User: The target is 3-oxoadipate enol-lactonase 2 from Alphaproteobacteria, possibly a single domain of it, and the binder is a nanobody.

Target sequence: MKKGYINSSTYFEANINSYDVTNIFIHGVGLNQTMWSDQKKYFKKKSTVFYDLLNHGKTMKKYNTINFRDFNNQLIELIDHLKIKRFNLIGFSLGALIAQHFAANFSNKINKLIIIASVFDRSREQKLKVKKRYEKSLSGKSISDDSIKRWFNLNYLNKNPLVYKFFFNILKNNNPKDFLPAYKLFVESDNYKINFLNIKKPTLVITGENDIGSTPRMSLMLSKKIKKSKIYIIKKAKHMGIYEKSKIVNLEIEKFISN

Starting nanobody: QVQLQESGGGLVQAGGSLRLSCAASERTDSIYAVGWFRQAPGREREFLAQILWNYGLTYYAESVKDRTTISRDNAKNTVYLEMNNLNADDTGIYFCAADLGYYIPNDEEYDYWGQGTQVTVSS

In silico complex, binder last:
Amino acid sequence: MKKGYINSSTYFEANINSYDVTNIFIHGVGLNQTMWSDQKKYFKKKSTVFYDLLNHGKTMKKYNTINFRDFNNQLIELIDHLKIKRFNLIGFSLGALIAQHFAANFSNKINKLIIIASVFDRSREQKLKVKKRYEKSLSGKSISDDSIKRWFNLNYLNKNPLVYKFFFNILKNNNPKDFLPAYKLFVESDNYKINFLNIKKPTLVITGENDIGSTPRMSLMLSKKIKKSKIYIIKKAKHMGIYEKSKIVNLEIEKFISN
Amino acid sequence: QVQLQESGGGLVQAGGSLRLSCAASERTDSIYAVGWFRQAPGREREFLAQILWNYGLTYYAESVKDRTTISRDNAKNTVYLEMNNLNADDTGIYFCAADLGYYIPNDEEYDYWGQGTQVTVSS
Repeated sequence: MKKGYINSSTYFEANINSYDVTNIFIHGVGLNQTMWSDQKKYFKKKSTVFYDLLNHGKTMKKYNTINFRDFNNQLIELIDHLKIKRFNLIGFSLGALIAQHFAANFSNKINKLIIIASVFDRSREQKLKVKKRYEKSLSGKSISDDSIKRWFNLNYLNKNPLVYKFFFNILKNNNPKDFLPAYKLFVESDNYKINFLNIKKPTLVITGENDIGSTPRMSLMLSKKIKKSKIYIIKKAKHMGIYEKSKIVNLEIEKFISN
Repeated sequence: QVQLQESGGGLVQAGGSLRLSCAASERTDSIYAVGWFRQAPGREREFLAQILWNYGLTYYAESVKDRTTISRDNAKNTVYLEMNNLNADDTGIYFCAADLGYYIPNDEEYDYWGQGTQVTVSS
């Protein structure tokens, strides 16, 4: 897999060929492209791109205030550098929101869209809960342990302590100046309207059965806004079903992108 | 081919309730969703409710959501529509339909339709 930087800023890892539609993966807030380790293995014979978002991972450019337009411009710069005209777009959490905004603004560049663990039309109570997590992080208090326990089944974490350590280290190593602007955008994402009528390409909406932040009901209601969409619910999964249940989720993704 | 058979129609008093059944057979493992529709004389077919086959998630038309319930009996491969507080405007032919979804990218939301069952609401 080729590794590099675009314009001395955006970090990417890619395995591009001319035979396949390229599959581009967008990570969640506070994470980086390494969350896709199982997808990198499973899709190693396909055309793939993984990159670090602005304010995250190895990507060097930082914004004190960031919005979805900045993330969309980052993706445009990446695909222009890599000479990618049309692609499948796979987004997780914040990356799912970025993917939706991108697909609404640049529908002609999308072949298929996959939205994983996306929030949609949060209730007042849900908005308060995510705002409290943001305020805790803003005050300098860690949210890493609580986040990981919300993302994974407890028995899975107990059997896989290296997984806990992996994600804890990613979250712990975030610079607050970089992380908090992106987290604020995630918290306030309901204020940024998406013209769903412009999302005209086949779309798969995925979430965990037990995801309390990005619920199955949210995925259903989101899919009702997108004409050519269906949902897939990962049985017994929380927020990180794409990681914890990667074997079955990878099969569903492959089935969708291959049709 | 998925085959759908509606039952439970007939004459109902105003203010009463209906409970319709949609029995699915043949290739039921390919079903993504089942929906209920109705068509009054001289009117367009109207969406009422949908249930996702494997997930049990429900979705209702705004006009009927406060008095309508859709459910599925997994053992019988049967989807039910219950509607309360009926009035004359609820008279029509009620249809169930199956959406296979993930294998057929077409413009139609539902791929297979039952023959329908008549519901008549009297005062």

Where is the site?

Reply: It lies near the target's C-terminus, on a helix including Pro216 to Lys224, a lysine-rich loop, and a strand from Ser229 to Ile233. Numbering is sequential along each chain, with no antibody scheme. All structures and binding effects here are computed estimates, untested by experiment. Each mutant is compared with the baseline, the best design so far.

User: Take Gln50 to Trp with Thr58 to Val, in the binder's CDR2. Gln50 hydrogen-bonds to target Lys224, and Thr58's backbone to target Arg217. What is the predicted effect on binding?

Reply: Decline. It is a large one, and no reliable bound arrangement emerges. Tryptophan is bulky and a poor hydrogen-bond partner for lysine, which may be the cause, though the two changes are not separated.

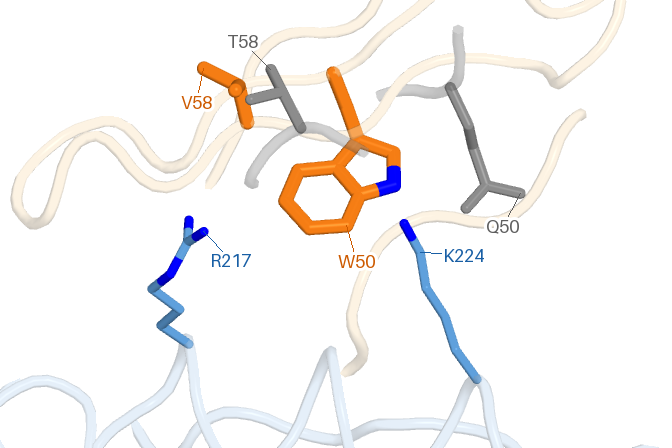
Binder Gln50 to Trp and Thr58 to Val with target Arg217 and Lys224; in close-ups, old side chains are gray, new ones orange and target residues blue. These views use one predicted model apiece and draw its polar contacts as dashes; only those that persist from model to model count as bonds in the text.

User: Next come Asn54 to Glu in CDR2, and Pro105 to Val and Asn106 to Asp in CDR3. None of the old residues holds a steady contact. Is the binder likely to get stickier?

Reply: Yes, likely stickier, and this becomes the baseline. Glu54 forms a salt bridge with target Lys235, while Val105 and Asp106 graze target Lys227 and Lys228. Binder Ile104 now rests against target Lys228, Ser229 and Phe256. Added negative charge plausibly suits this basic surface, and losing proline may let CDR3 settle, but no one change can take the credit.

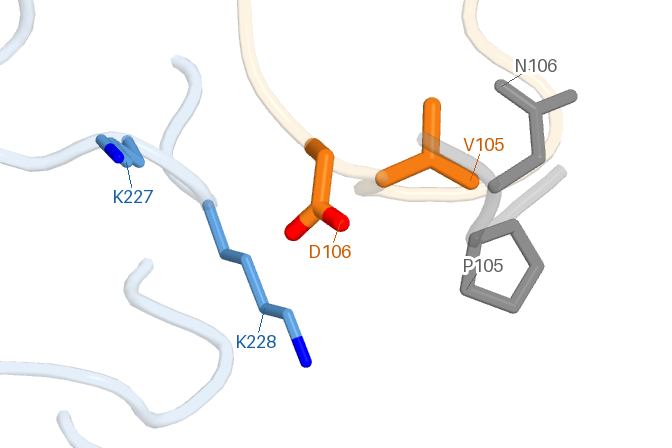
Binder Pro105 to Val and Asn106 to Asp with target Lys227 and Lys228.

User: Consider Gly101 to Asn, Asp106 to Asn and Glu108 to Asp. Gly101 brushes target Lys230, Asp106 brushes target Lys227 and Lys228, and Glu108 has no steady partner. Is this mutant worse than the baseline?

Reply: Yes, it is predicted to be far worse, with no dependable placement on the target. Asparagine at 101 might disturb the loop's shape, but the light contacts here do not explain such a drop.

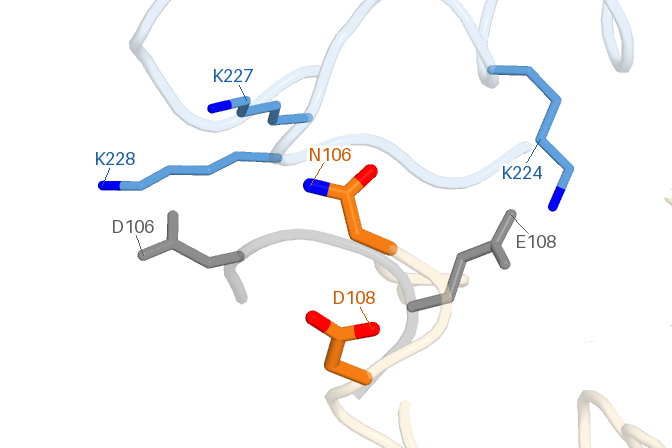
Binder Asp106 to Asn and Glu108 to Asp with target Lys224, Lys227 and Lys228.

User: Binder Tyr55 lies against target Ile231, Tyr232 and Ile233, and hydrogen-bonds to the Ile233 backbone. Which binds more tightly, the Tyr55 to Ala mutant or the baseline?

Reply: The baseline, by a wide predicted margin. The mutant finds no convincing way to dock. Alanine's methyl group probably cannot cover the hydrophobic strand as a ring does.

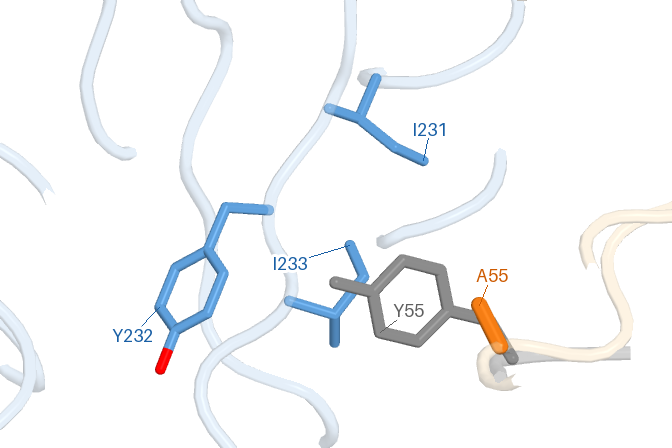
Binder Tyr55 to Ala with target Ile231, Tyr232 and Ile233.

User: Binder Tyr32, in CDR1, leans on target Lys230 and hydrogen-bonds to the target's Ile231 backbone. Ile104 touches target Lys228, Ser229, Lys230 and Phe256, while Glu108 has no lasting contact. What happens to affinity with Tyr32 to Phe, Ile104 to Gln and Glu108 to Asp?

Reply: Predicted affinity falls steeply, and the complex becomes uncertain. Phenylalanine lacks the hydrogen-bonding hydroxyl, and glutamine puts a polar group beside target Phe256. Either could matter, and Asp108 is not ruled out.

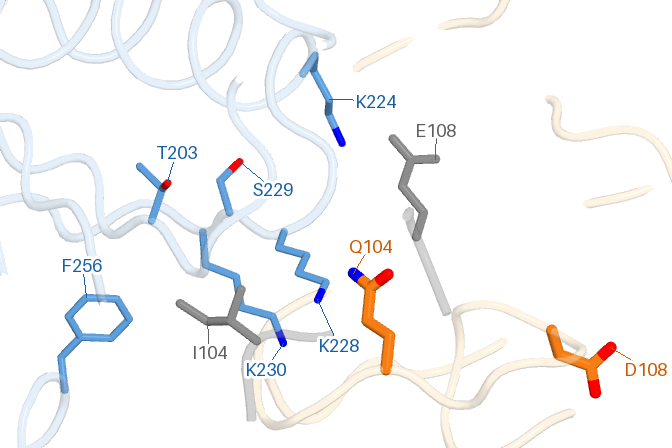
Binder Ile104 to Gln and Glu108 to Asp with target residues including Lys228, Lys230 and Phe256.

User: Binder Val105 only skims target Lys227 and Lys228. What is the expected effect of Val105 to Ser?

Reply: None. Serine skims the same lysines and target Ser229. Binder Asp107 trades its packing against target Lys227 for a salt bridge with target Lys224. Position 105 seems too peripheral for this swap to matter, and the baseline keeps valine.

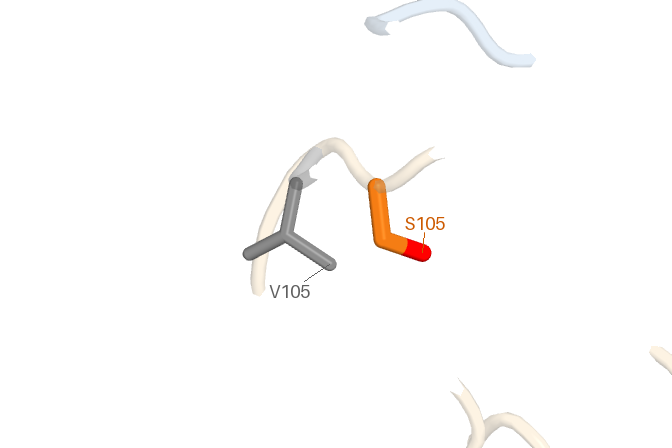
Binder Val105 to Ser, with no target residue close enough to draw.

User: Would Tyr55 to Ile with Asp107 to Leu make the binder stickier? Tyr55 covers target Ile231 to Ile233, and Asp107 rests on target Lys227, sharing a backbone hydrogen bond with it.

Reply: No, likely much less sticky, with no trustworthy bound structure. Branched isoleucine may be a poor substitute for a flat ring, and leucine removes a polar side chain from among the target's lysines. Their shares of the loss are unknown.

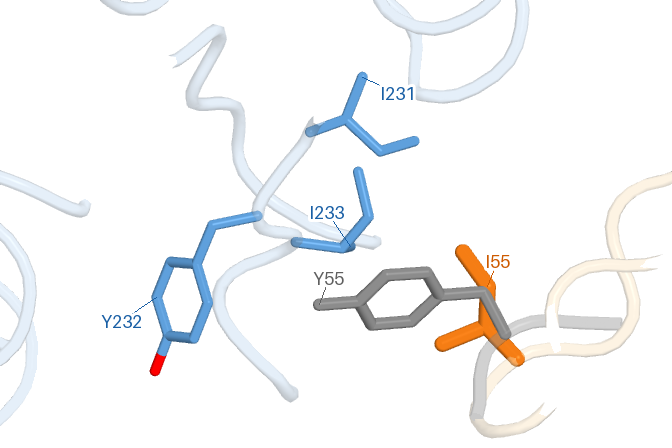
Binder Tyr55 to Ile with target Ile231, Tyr232 and Ile233.

User: Take Tyr55 to Phe, Gly101 to Asn and Val105 to Ser. Tyr55 lies on the target strand and bonds to its backbone, Gly101 grazes target Lys230, and Val105 grazes target Lys227 and Lys228. Is this worse than the baseline?

Reply: Yes, far worse in the prediction, which cannot place the binder reliably. Ser105 alone is neutral, so suspicion falls on the missing hydroxyl at 55, on Asn101, or on the combination.

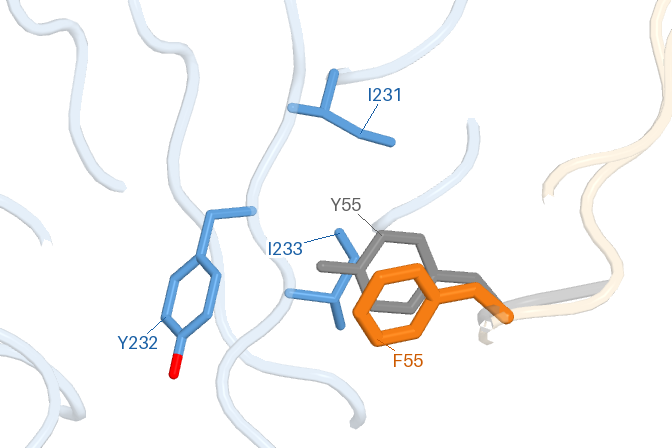
Binder Tyr55 to Phe with target Ile231, Tyr232 and Ile233.

User: Binder Tyr59 presses against Met221 and Lys224 on the target helix. Between Tyr59 to Met and the baseline, which binds more tightly?

Reply: The baseline is expected to, by far. The mutant has no well-defined binding position. Methionine is hydrophobic, but it probably lacks the broad, rigid face that tyrosine lays across those long side chains.

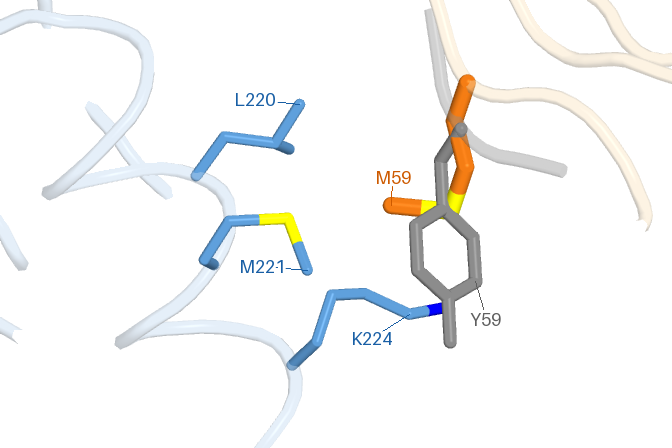
Binder Tyr59 to Met with target Leu220, Met221 and Lys224.

User: Binder Tyr102 makes only glancing contact with target Asn259. What happens to affinity with Tyr102 to Arg?

Reply: Predicted affinity rises, and this mutant becomes the baseline. Arg102 has no steady partner on the target, so the contacts leave the gain unexplained.

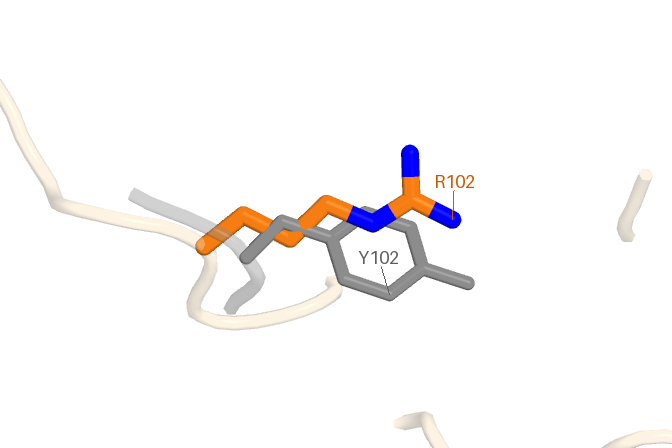
Binder Tyr102 to Arg, with no target residue near enough to show.

User: In this baseline, the binder's Gly101 backbone hydrogen-bonds to target Lys230, and Asp106 brushes target Lys227 and Lys228. What is the modelled effect of Gly101 to Glu with Asp106 to Trp?

Reply: None. Trp106 settles against target Pro202 and Lys228, and the backbone bond to Lys230 now comes from binder Leu100. Glu101, however, sits near the like-charged target Glu252. Extra packing and repulsion may cancel, and neither change is kept.

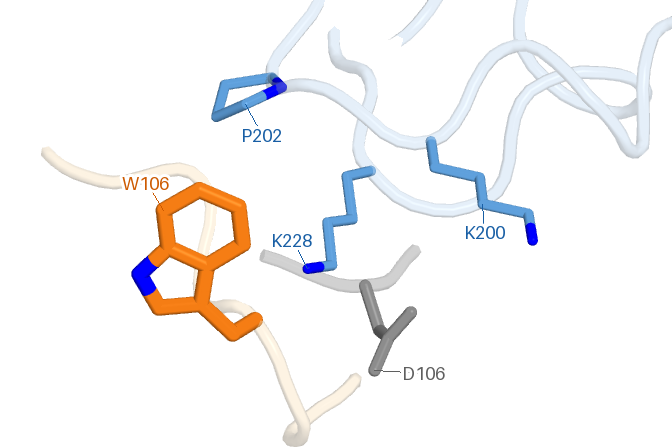
Binder Asp106 to Trp with target Lys200, Pro202 and Lys228.

User: Binder Gln50 hydrogen-bonds to target Lys224, and Leu57 nestles against target Pro216 and Leu220. Is Gln50 to Arg with Leu57 to Asp likely to be stickier?

Reply: No, likely far less sticky, and no credible complex forms. Arginine would bring positive charge up to a lysine, while aspartate would put a charge on a hydrophobic patch. Either might be enough.

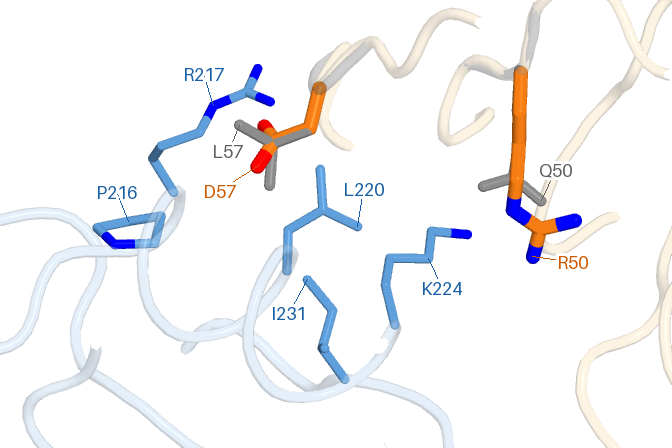
Binder Gln50 to Arg and Leu57 to Asp with target residues including Pro216, Leu220 and Lys224.

User: Now pair Tyr55 to Lys with Leu57 to Asp. Tyr55 covers target Ile231 to Ile233, and Leu57 touches target Pro216 and Leu220. Is this mutant worse than the baseline?

Reply: Yes, it is predicted to be much worse, without a settled position on the target. Both changes put charges against largely nonpolar surface, where shedding water is probably too costly.

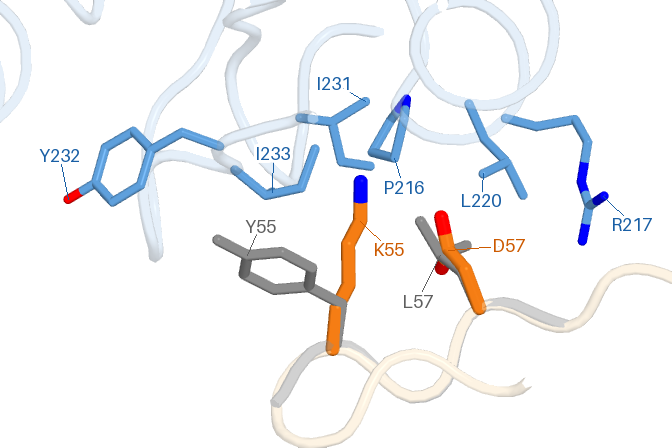
Binder Tyr55 to Lys and Leu57 to Asp with target residues including Pro216, Leu220, Ile231 and Ile233.

User: Binder Tyr103 just reaches target Asn259, and Asp107 shares a backbone hydrogen bond with target Lys227. Which binds more tightly, the baseline or Tyr103 to Arg with Asp107 to Gln?

Reply: The mutant is predicted to, and it becomes the baseline. Gln107 keeps the backbone bond and rests on target Lys224. It also hydrogen-bonds to target Lys224 and Ser229 and to the backbone of target Ser223 and Ile226. Binder Asp106 gains packing and a salt bridge with target Lys227, while Arg103 holds no steady contact.

Glutamine reaches farther than aspartate and can both donate and accept hydrogen bonds, which plausibly suits the end of this helix. Still, its effect is not isolated from that of Arg103.

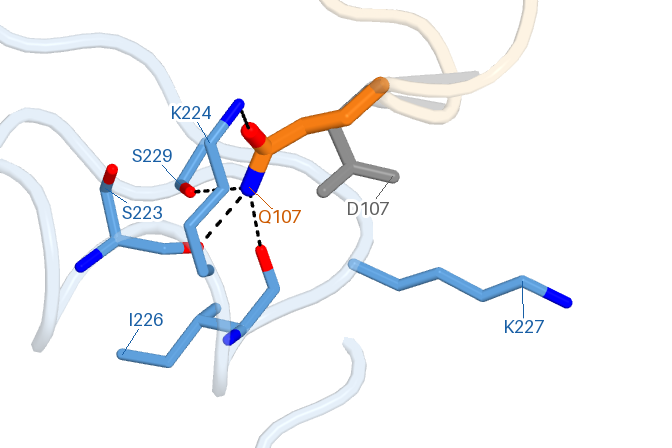
Binder Asp107 to Gln with target Ser223, Lys224, Ile226, Lys227 and Ser229.

User: What happens to affinity with Tyr55 to Phe alone? The tyrosine still lies on target Ile231 to Ile233 and bonds to the Ile233 backbone.

Reply: Predicted affinity holds steady, so the baseline keeps tyrosine. Phe55 loses the hydrogen bond and sits against target Glu209, Ile233 and Lys235. Binder Leu52 and Leu57 lose touch with target Leu220, while Gln107 adds packing with target Lys227 and a bond to the target's Ser229 backbone.

The ring thus seems to matter more than the hydroxyl. That makes Asn101 a likelier culprit in the earlier Phe55 mutant, though the baseline differs and glutamate at 101 is tolerated alongside Trp106.

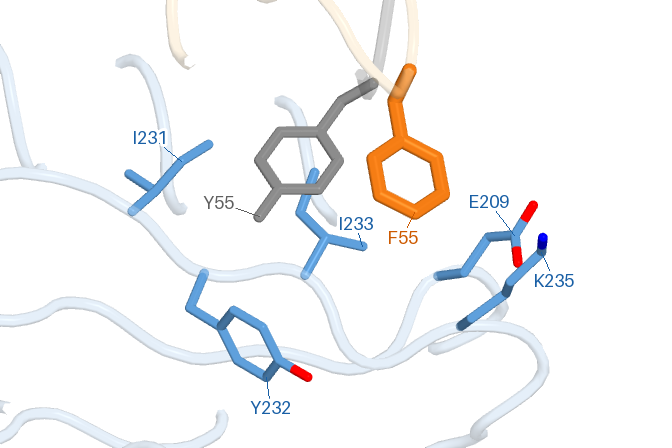
Binder Tyr55 to Phe with target Glu209, Ile231, Tyr232, Ile233 and Lys235.

User: Take Gln50 to Met, Leu57 to Tyr and Arg102 to Tyr. Gln50 bonds to target Lys224, Leu57 meets target Pro216 and Leu220, and Arg102 at most grazes target Asn259. What is the predicted consequence?

Reply: Decline. The drop is large, and the binder's placement is unreliable. Methionine gives up the amide's hydrogen bond, tyrosine may crowd position 57, and Tyr102 undoes an earlier gain. All three could contribute.

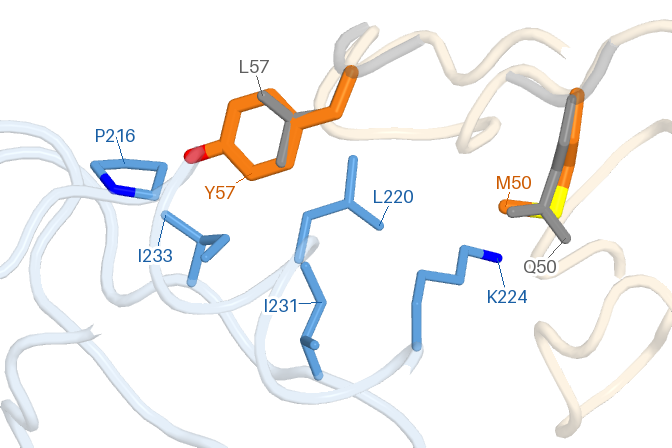
Binder Gln50 to Met and Leu57 to Tyr with target residues including Pro216, Leu220 and Lys224.

User: Binder Tyr59 rests on target Met221 and Lys224. Is Tyr59 to Ile likely to make the binder stickier?

Reply: No, likely much less sticky. Ile59 touches target Leu220 and Lys224 but misses Met221, and binder Gln50 loses its hydrogen bond to Lys224. As with methionine, hydrophobicity alone seems insufficient. The ring may both cover the helix and hold that lysine in place.

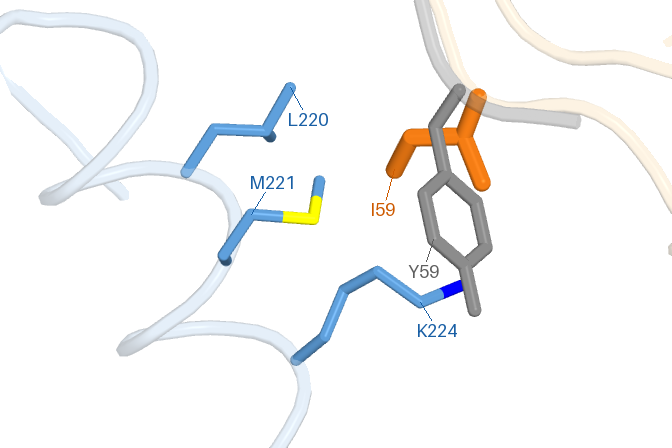
Binder Tyr59 to Ile with target Leu220, Met221 and Lys224.

User: Which design is best overall?

Reply: The one carrying Asn54 to Glu, Tyr102 to Arg, Tyr103 to Arg, Pro105 to Val, Asn106 to Asp and Asp107 to Gln. It is predicted to bind far better than the starting nanobody, with a confidently modelled interface.

Final sequence: QVQLQESGGGLVQAGGSLRLSCAASERTDSIYAVGWFRQAPGREREFLAQILWEYGLTYYAESVKDRTTISRDNAKNTVYLEMNNLNADDTGIYFCAADLGRRIVDQEEYDYWGQGTQVTVSS

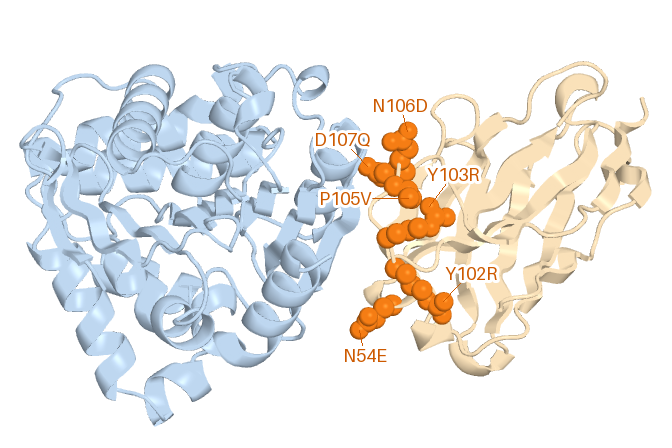
The whole final complex, with the target pale blue, the binder pale orange and side chains that differ from the start as orange spheres.

User: What does this target want from a binder?

Reply: The predictions favor aromatic rings at binder positions 55 and 59: tyrosine or phenylalanine over the target strand, and tyrosine against target Met221 and Lys224. Single changes support these most directly. The best design also has hydrophobic Leu52 and Leu57 near target Leu220, and Ile104 against target Phe256.

Around that packing, they favor polar partners for the target's lysines and exposed backbone: Gln50 and Gln107 at Lys224, Glu54 at Lys235, Asp106 at Lys227, and Tyr32 at the Ile231 backbone. The evidence for these comes from contacts and combined changes, and position 106 may also accept tryptophan. Arginine is favored over tyrosine at 102 for no evident reason, while 105 takes valine or serine.

They disfavor giving up the ring at 55 or 59 and, less certainly, replacing Gln50, putting a charge at 57 or placing asparagine at 101.